# A nanobody against a bacterial GNAT acetyltransferase

The starting design is a nanobody modelled against a bacterial GNAT family N-acetyltransferase, where it covers a patch of strands, loops and neighboring helix. All structures and binding outcomes here come from computation, and none has been measured.

The target sequence: MWPDKDLSFVQLEEDVDGHHFGLYVGNVLVTVISLFVEDNRAQFRKFATLRQEQGKGYGSKLLEFTLQEAQRRGAVTVWCNARASKVAFYRKFGLQPTDSVFRKAGVDYVILEKALI

The starting nanobody: DVQLVESGGGLVQPGGSLRLSCAASGFTFSDSVLGWFRQAPGKEREFIGAIFVGSDIAYYADSEQGRFTISRDNSKNTLYLQMNSLRPEDTAVYYCAKRVVREGYIPGRRPEYYWGQGTLVTVSS

Residues are numbered sequentially along each chain, without an antibody scheme. From CDR2, the binder's F52, I57 and Y59 cover target A84, S85, P97, D108 and V110. CDR3 forms backbone hydrogen bonds with target R103, lays Y105 against a hydrophobic patch and reaches target D99. Each design below mutates the baseline, meaning the best design so far.

## The target's helix and D99 loop

The first design makes S55→E in CDR2, where the serine has no lasting contact with the target. The mutation is predicted to impair binding and is dropped. The model cannot place this variant reliably, so contacts offer no explanation.

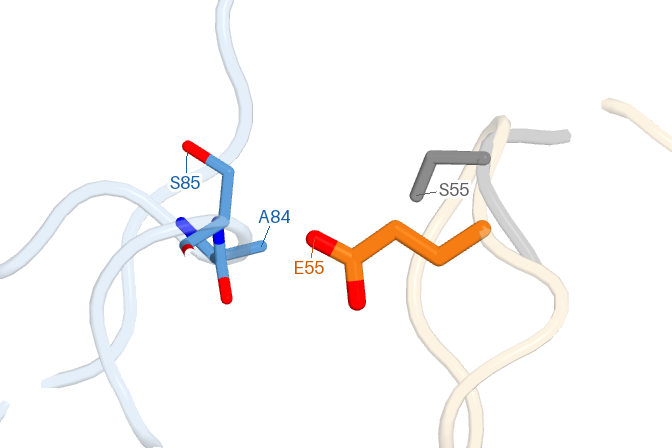
S55→E overlaid on the earlier pose, with the old side chain in gray, the new one in orange and target A84 and S85 in blue. Dashes in these pictures mark polar contacts in a single prediction; the text counts only contacts that most of the models share.

In CDR3, Y113→H replaces a tyrosine that hydrogen bonds to target D99. The predicted effect is positive, and H113 joins the baseline. The histidine only grazes D99, but the binder's R99 now packs against that aspartate and forms a salt bridge with it. The smaller ring may leave room for the charges to pair.

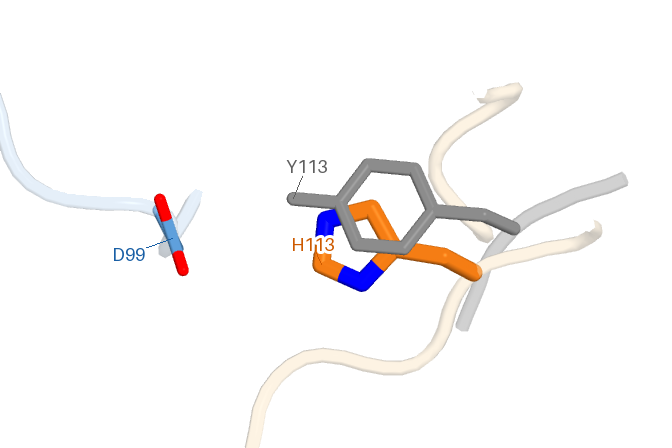
Y113→H beside target D99.

## The target's strands and hydrophobic patches

Y105→R changes the CDR3 tyrosine that rests on target W79, F102 and I111. This design is less likely to bind, by the model, and is set aside. Its pose is uncertain, but a charged side chain is plausibly a poor partner for such nonpolar residues.

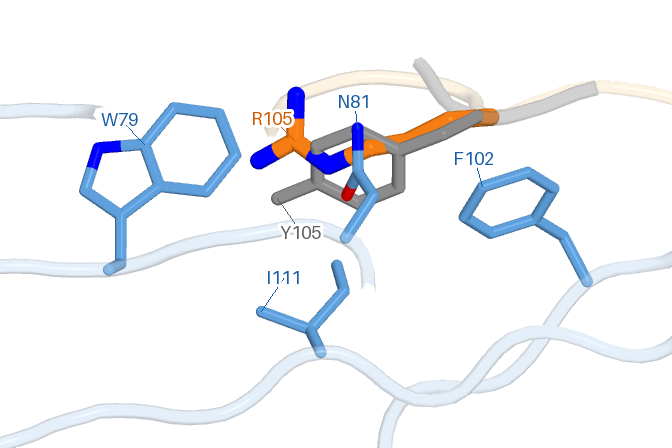
Y105→R with target W79, N81, F102 and I111.

Y105→I offers the same patch a purely hydrophobic side chain in place of the ring. The calculation strongly disfavors it, so Y105 stays. No dependable pose emerges. Hydrophobicity alone seems insufficient, perhaps because a short, branched residue lacks tyrosine's reach and flat face.

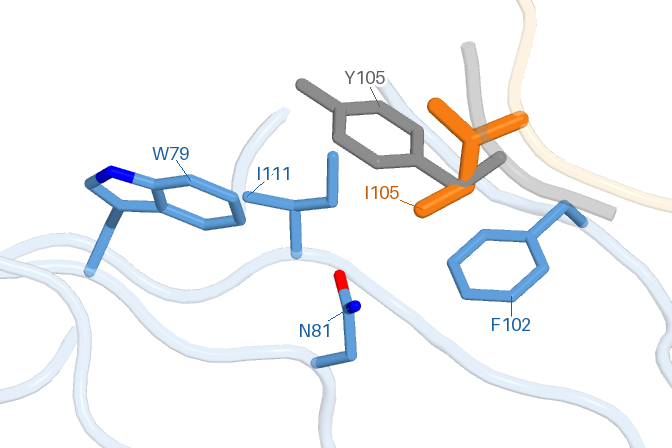
Y105→I with target W79, N81, F102 and I111.

In CDR1, D31→L removes an aspartate whose backbone hydrogen bonds to target R103. This is expected to reduce affinity sharply, and the baseline stands. The variant has no convincing placement. Although the bond uses the backbone, the aspartate's negative charge may also help near the arginine.

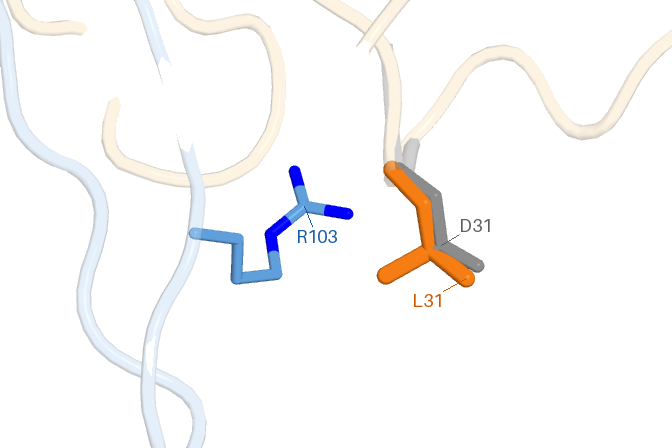
D31→L overlaid on the earlier pose, near target R103.

F52→I alters the CDR2 residue nestled against target A84, D108 and V110. The predicted effect is strongly negative, and F52 is retained. The model leaves the new arrangement unresolved, but isoleucine probably cannot span the surface that the phenyl ring covers.

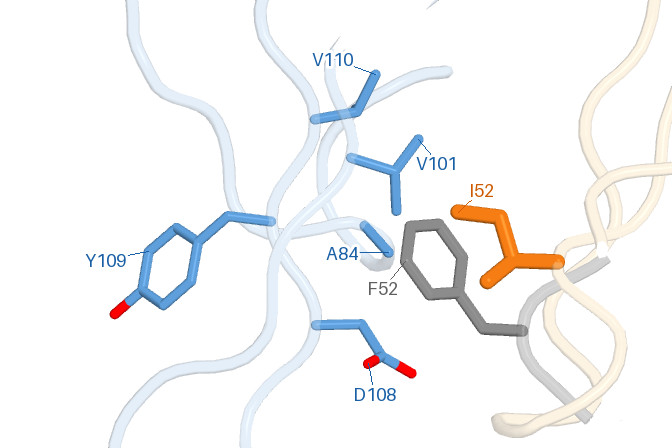
F52→I among target A84, V101, D108, Y109 and V110.

Nearby, Y59→F takes the hydroxyl off a ring lying against target P97 and V110. The calculation favors this design, which becomes the baseline. F59 keeps both contacts and adds target V101. The binder's F47 now meets target T98 and D99, while its R99 trades packing against D99 for a hydrogen bond to the backbone of target V101. A less polar ring likely settles more comfortably on this nonpolar surface.

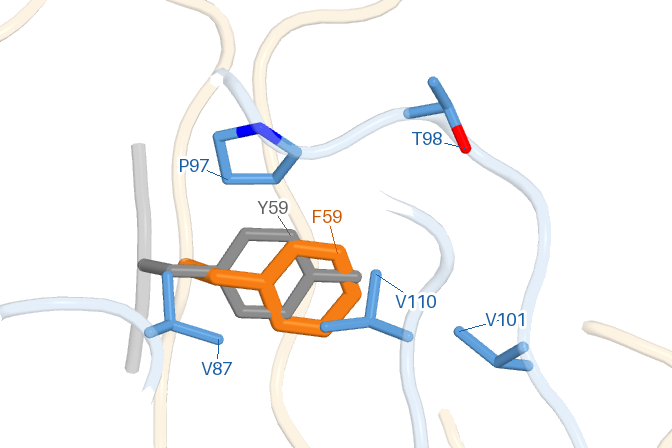
Y59→F with target V87, P97, T98, V101 and V110.

## CDR3 along the target's R103 strand

E103→A trims a binder glutamate that lies against target K104 and hydrogen bonds to the backbone of target A105. By the model, the design is much less likely to bind, and it is discarded. There is no reliable pose to inspect, though alanine presumably gives up both reach and a favorable charge beside the lysine.

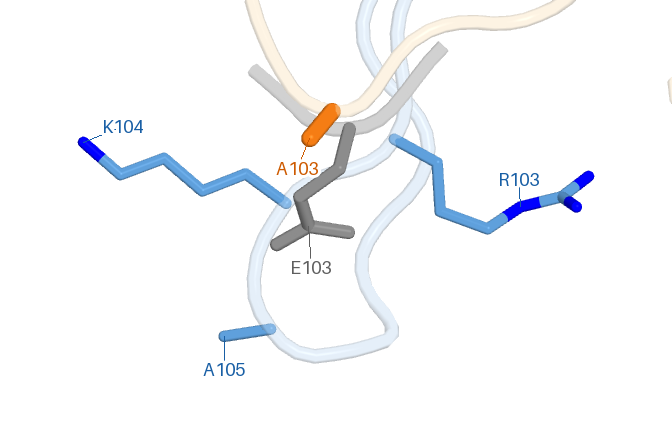
E103→A beside target R103, K104 and A105.

Next door, G104→L adds a side chain to a binder glycine that shares a backbone hydrogen bond with target R103. It is predicted to impair binding severely and is not kept. The model settles on no clear pose. Leucine's branched shape may disturb the backbone pairing without offering anything in return.

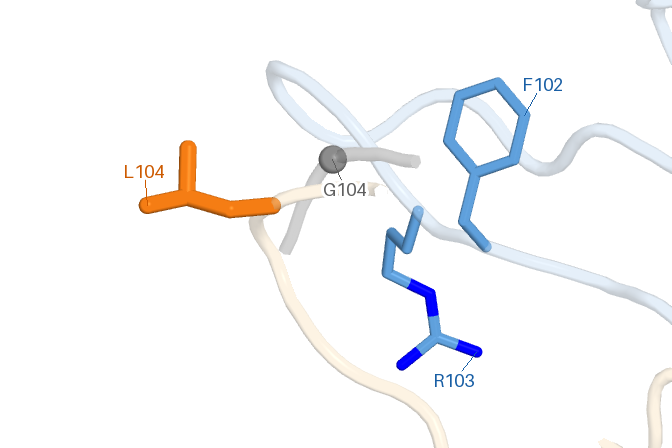
G104→L beside target F102 and R103.

## CDR2 at the helix

I57→Y puts an aromatic ring where the binder's isoleucine touches target A84 and S85. The mutation is heavily disfavored by the calculation, and I57 remains. With the placement uncertain, one possibility is that a broad, rigid ring fits badly against the helix.

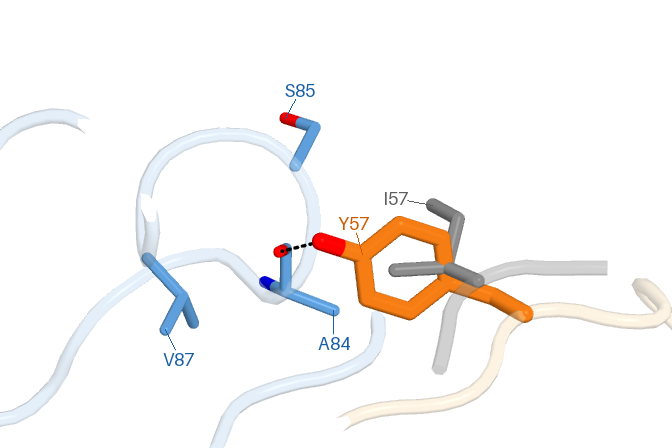
I57→Y near target A84, S85 and V87.

## The target's stretch from D99 to R103

In CDR3, P111→Y replaces a proline that sits against target D99 in the baseline. Affinity is expected to fall substantially, so the proline stays. The tyrosine only brushes target S100 and V101, and the binder's R99 loses its hydrogen bond to the backbone of target V101. Proline's rigidity may help hold the loop in shape.

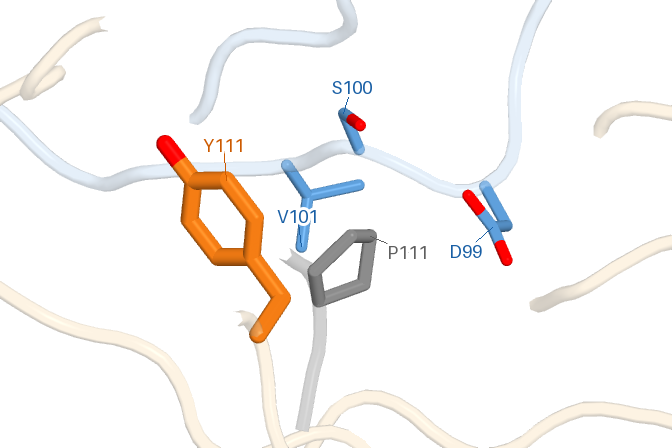
P111→Y with target D99, S100 and V101.

G104→F returns to the binder glycine paired with the backbone of target R103. It is predicted to improve binding and is carried forward. F104 makes only glancing contact with target F102, and its backbone bond is gone, as is the bond from binder E103 to target A105. However, the binder's Y105 and P111 gain contact with target S100, and its P107 meets target W79. The benefit seems to come from a resettling of the loop, which leucine may be unable to support.

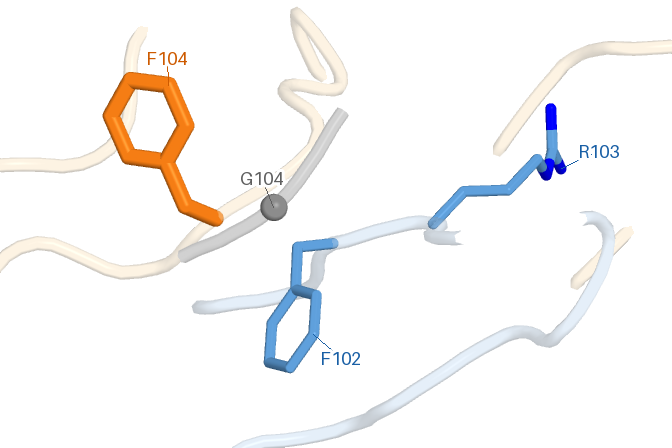
G104→F beside target F102 and R103.

D31→Q puts a longer, neutral side chain on the CDR1 residue whose backbone bonds to target R103. The predicted effect is negative, leaving D31 in place. Glutamine finds no stable contact, and packing is lost between binder R99 and target V101, and between binder P111 and target S100. Together with the leucine result, this suggests that aspartate's charge or compact polar shape matters.

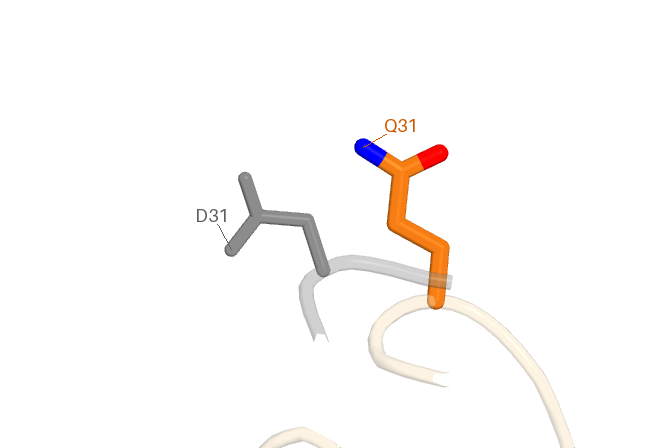
D31→Q, with no target residue near enough to be drawn.

H113→F swaps the binder histidine that lightly touches target D99 for a nonpolar ring. The model rates this design far less likely to bind, and H113 is kept. No trustworthy pose results. Tyrosine and histidine can both donate a hydrogen bond to aspartate, and phenylalanine's inability to do so may explain the loss.

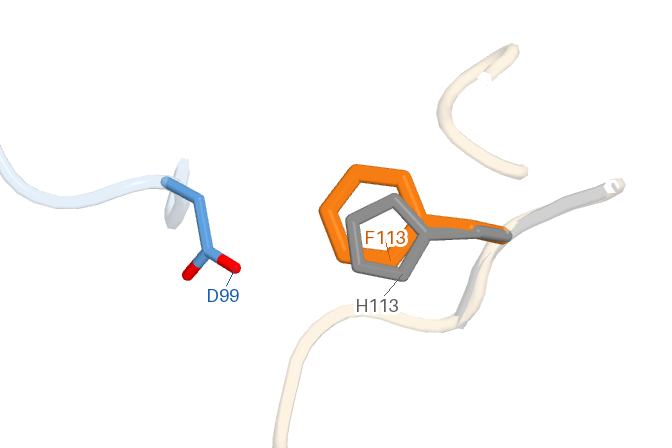
H113→F overlaid on the earlier pose, near target D99.

R99→T shortens the CDR3 arginine that hydrogen bonds to the backbone of target D99 and leans on target V101. The mutation is expected to enhance affinity and enters the baseline. Threonine scarcely reaches either residue, but the binder's H113 now hydrogen bonds to D99. Removing the long arginine may let the histidine approach more closely.

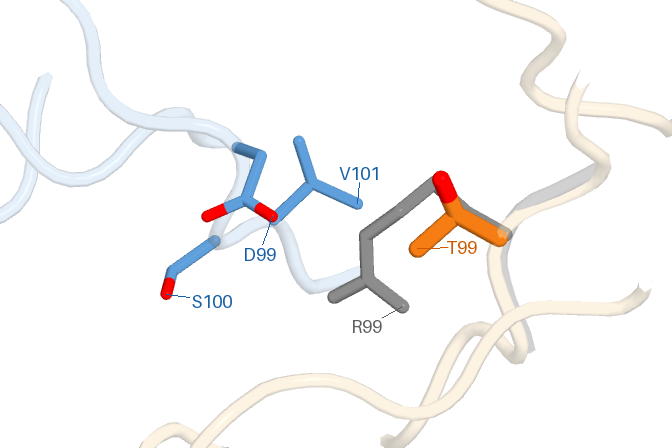
R99→T with target D99, S100 and V101.

## Back at the helix

I57→R brings a long, charged side chain to the CDR2 position resting on target A84 and S85. The predicted effect is roughly neutral, so the baseline keeps isoleucine. Arginine touches the same residues, and its flexible hydrocarbon stem may stand in for isoleucine in a way that tyrosine's ring cannot.

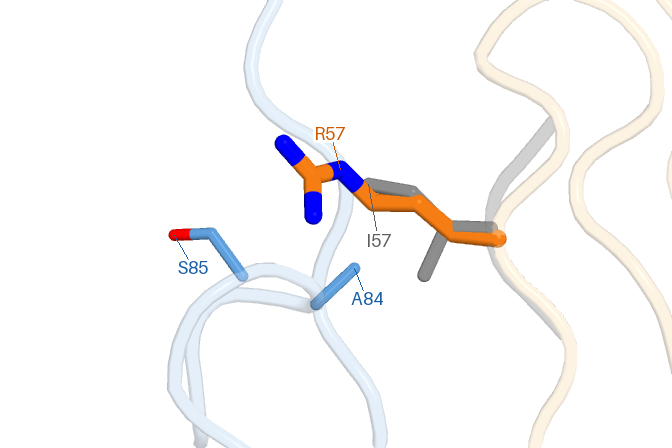
I57→R beside target A84 and S85.

## The whole interface

The best design combines Y59→F, R99→T, G104→F and Y113→H. Its interface is modelled with confidence, and it is predicted to bind much better than the starting nanobody.

Its sequence: DVQLVESGGGLVQPGGSLRLSCAASGFTFSDSVLGWFRQAPGKEREFIGAIFVGSDIAFYADSEQGRFTISRDNSKNTLYLQMNSLRPEDTAVYYCAKTVVREFYIPGRRPEHYWGQGTLVTVSS

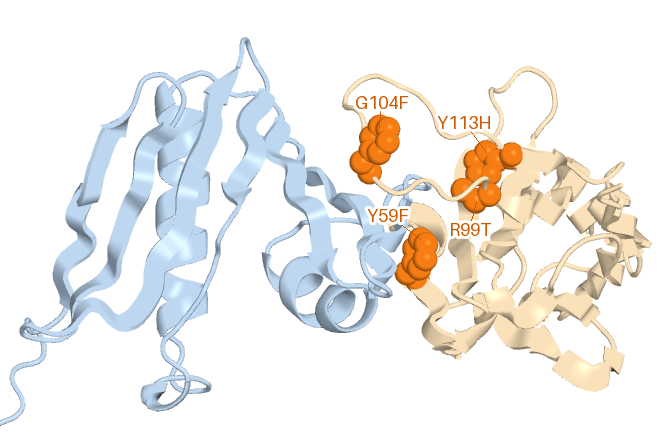
The final complex, with the target in pale blue, the binder in pale orange and the side chains that differ from the start as orange spheres.

The predictions favor aromatic rings on this target's hydrophobic surfaces: binder F52 and F59 around target V101 and V110, and binder Y105 against target W79, F102 and I111. Phenylalanine is also preferred at binder position 104, apparently for its effect on the loop. Around target D99, the favored binder residues are a hydrogen-bonding histidine at 113, a small threonine at 99 and proline at 111. Near target R103 and K104, the model prefers the binder's acidic D31 and E103, while binder R102 maintains the backbone pairing. Against the helix, binder position 57 accepts isoleucine or arginine.

The binder changes that the predictions argue against are isoleucine at 52 or 105, arginine at 105, leucine at 104, tyrosine at 57 or 111, phenylalanine at 113, glutamate at 55, and the neutral replacements tried at 31 and 103.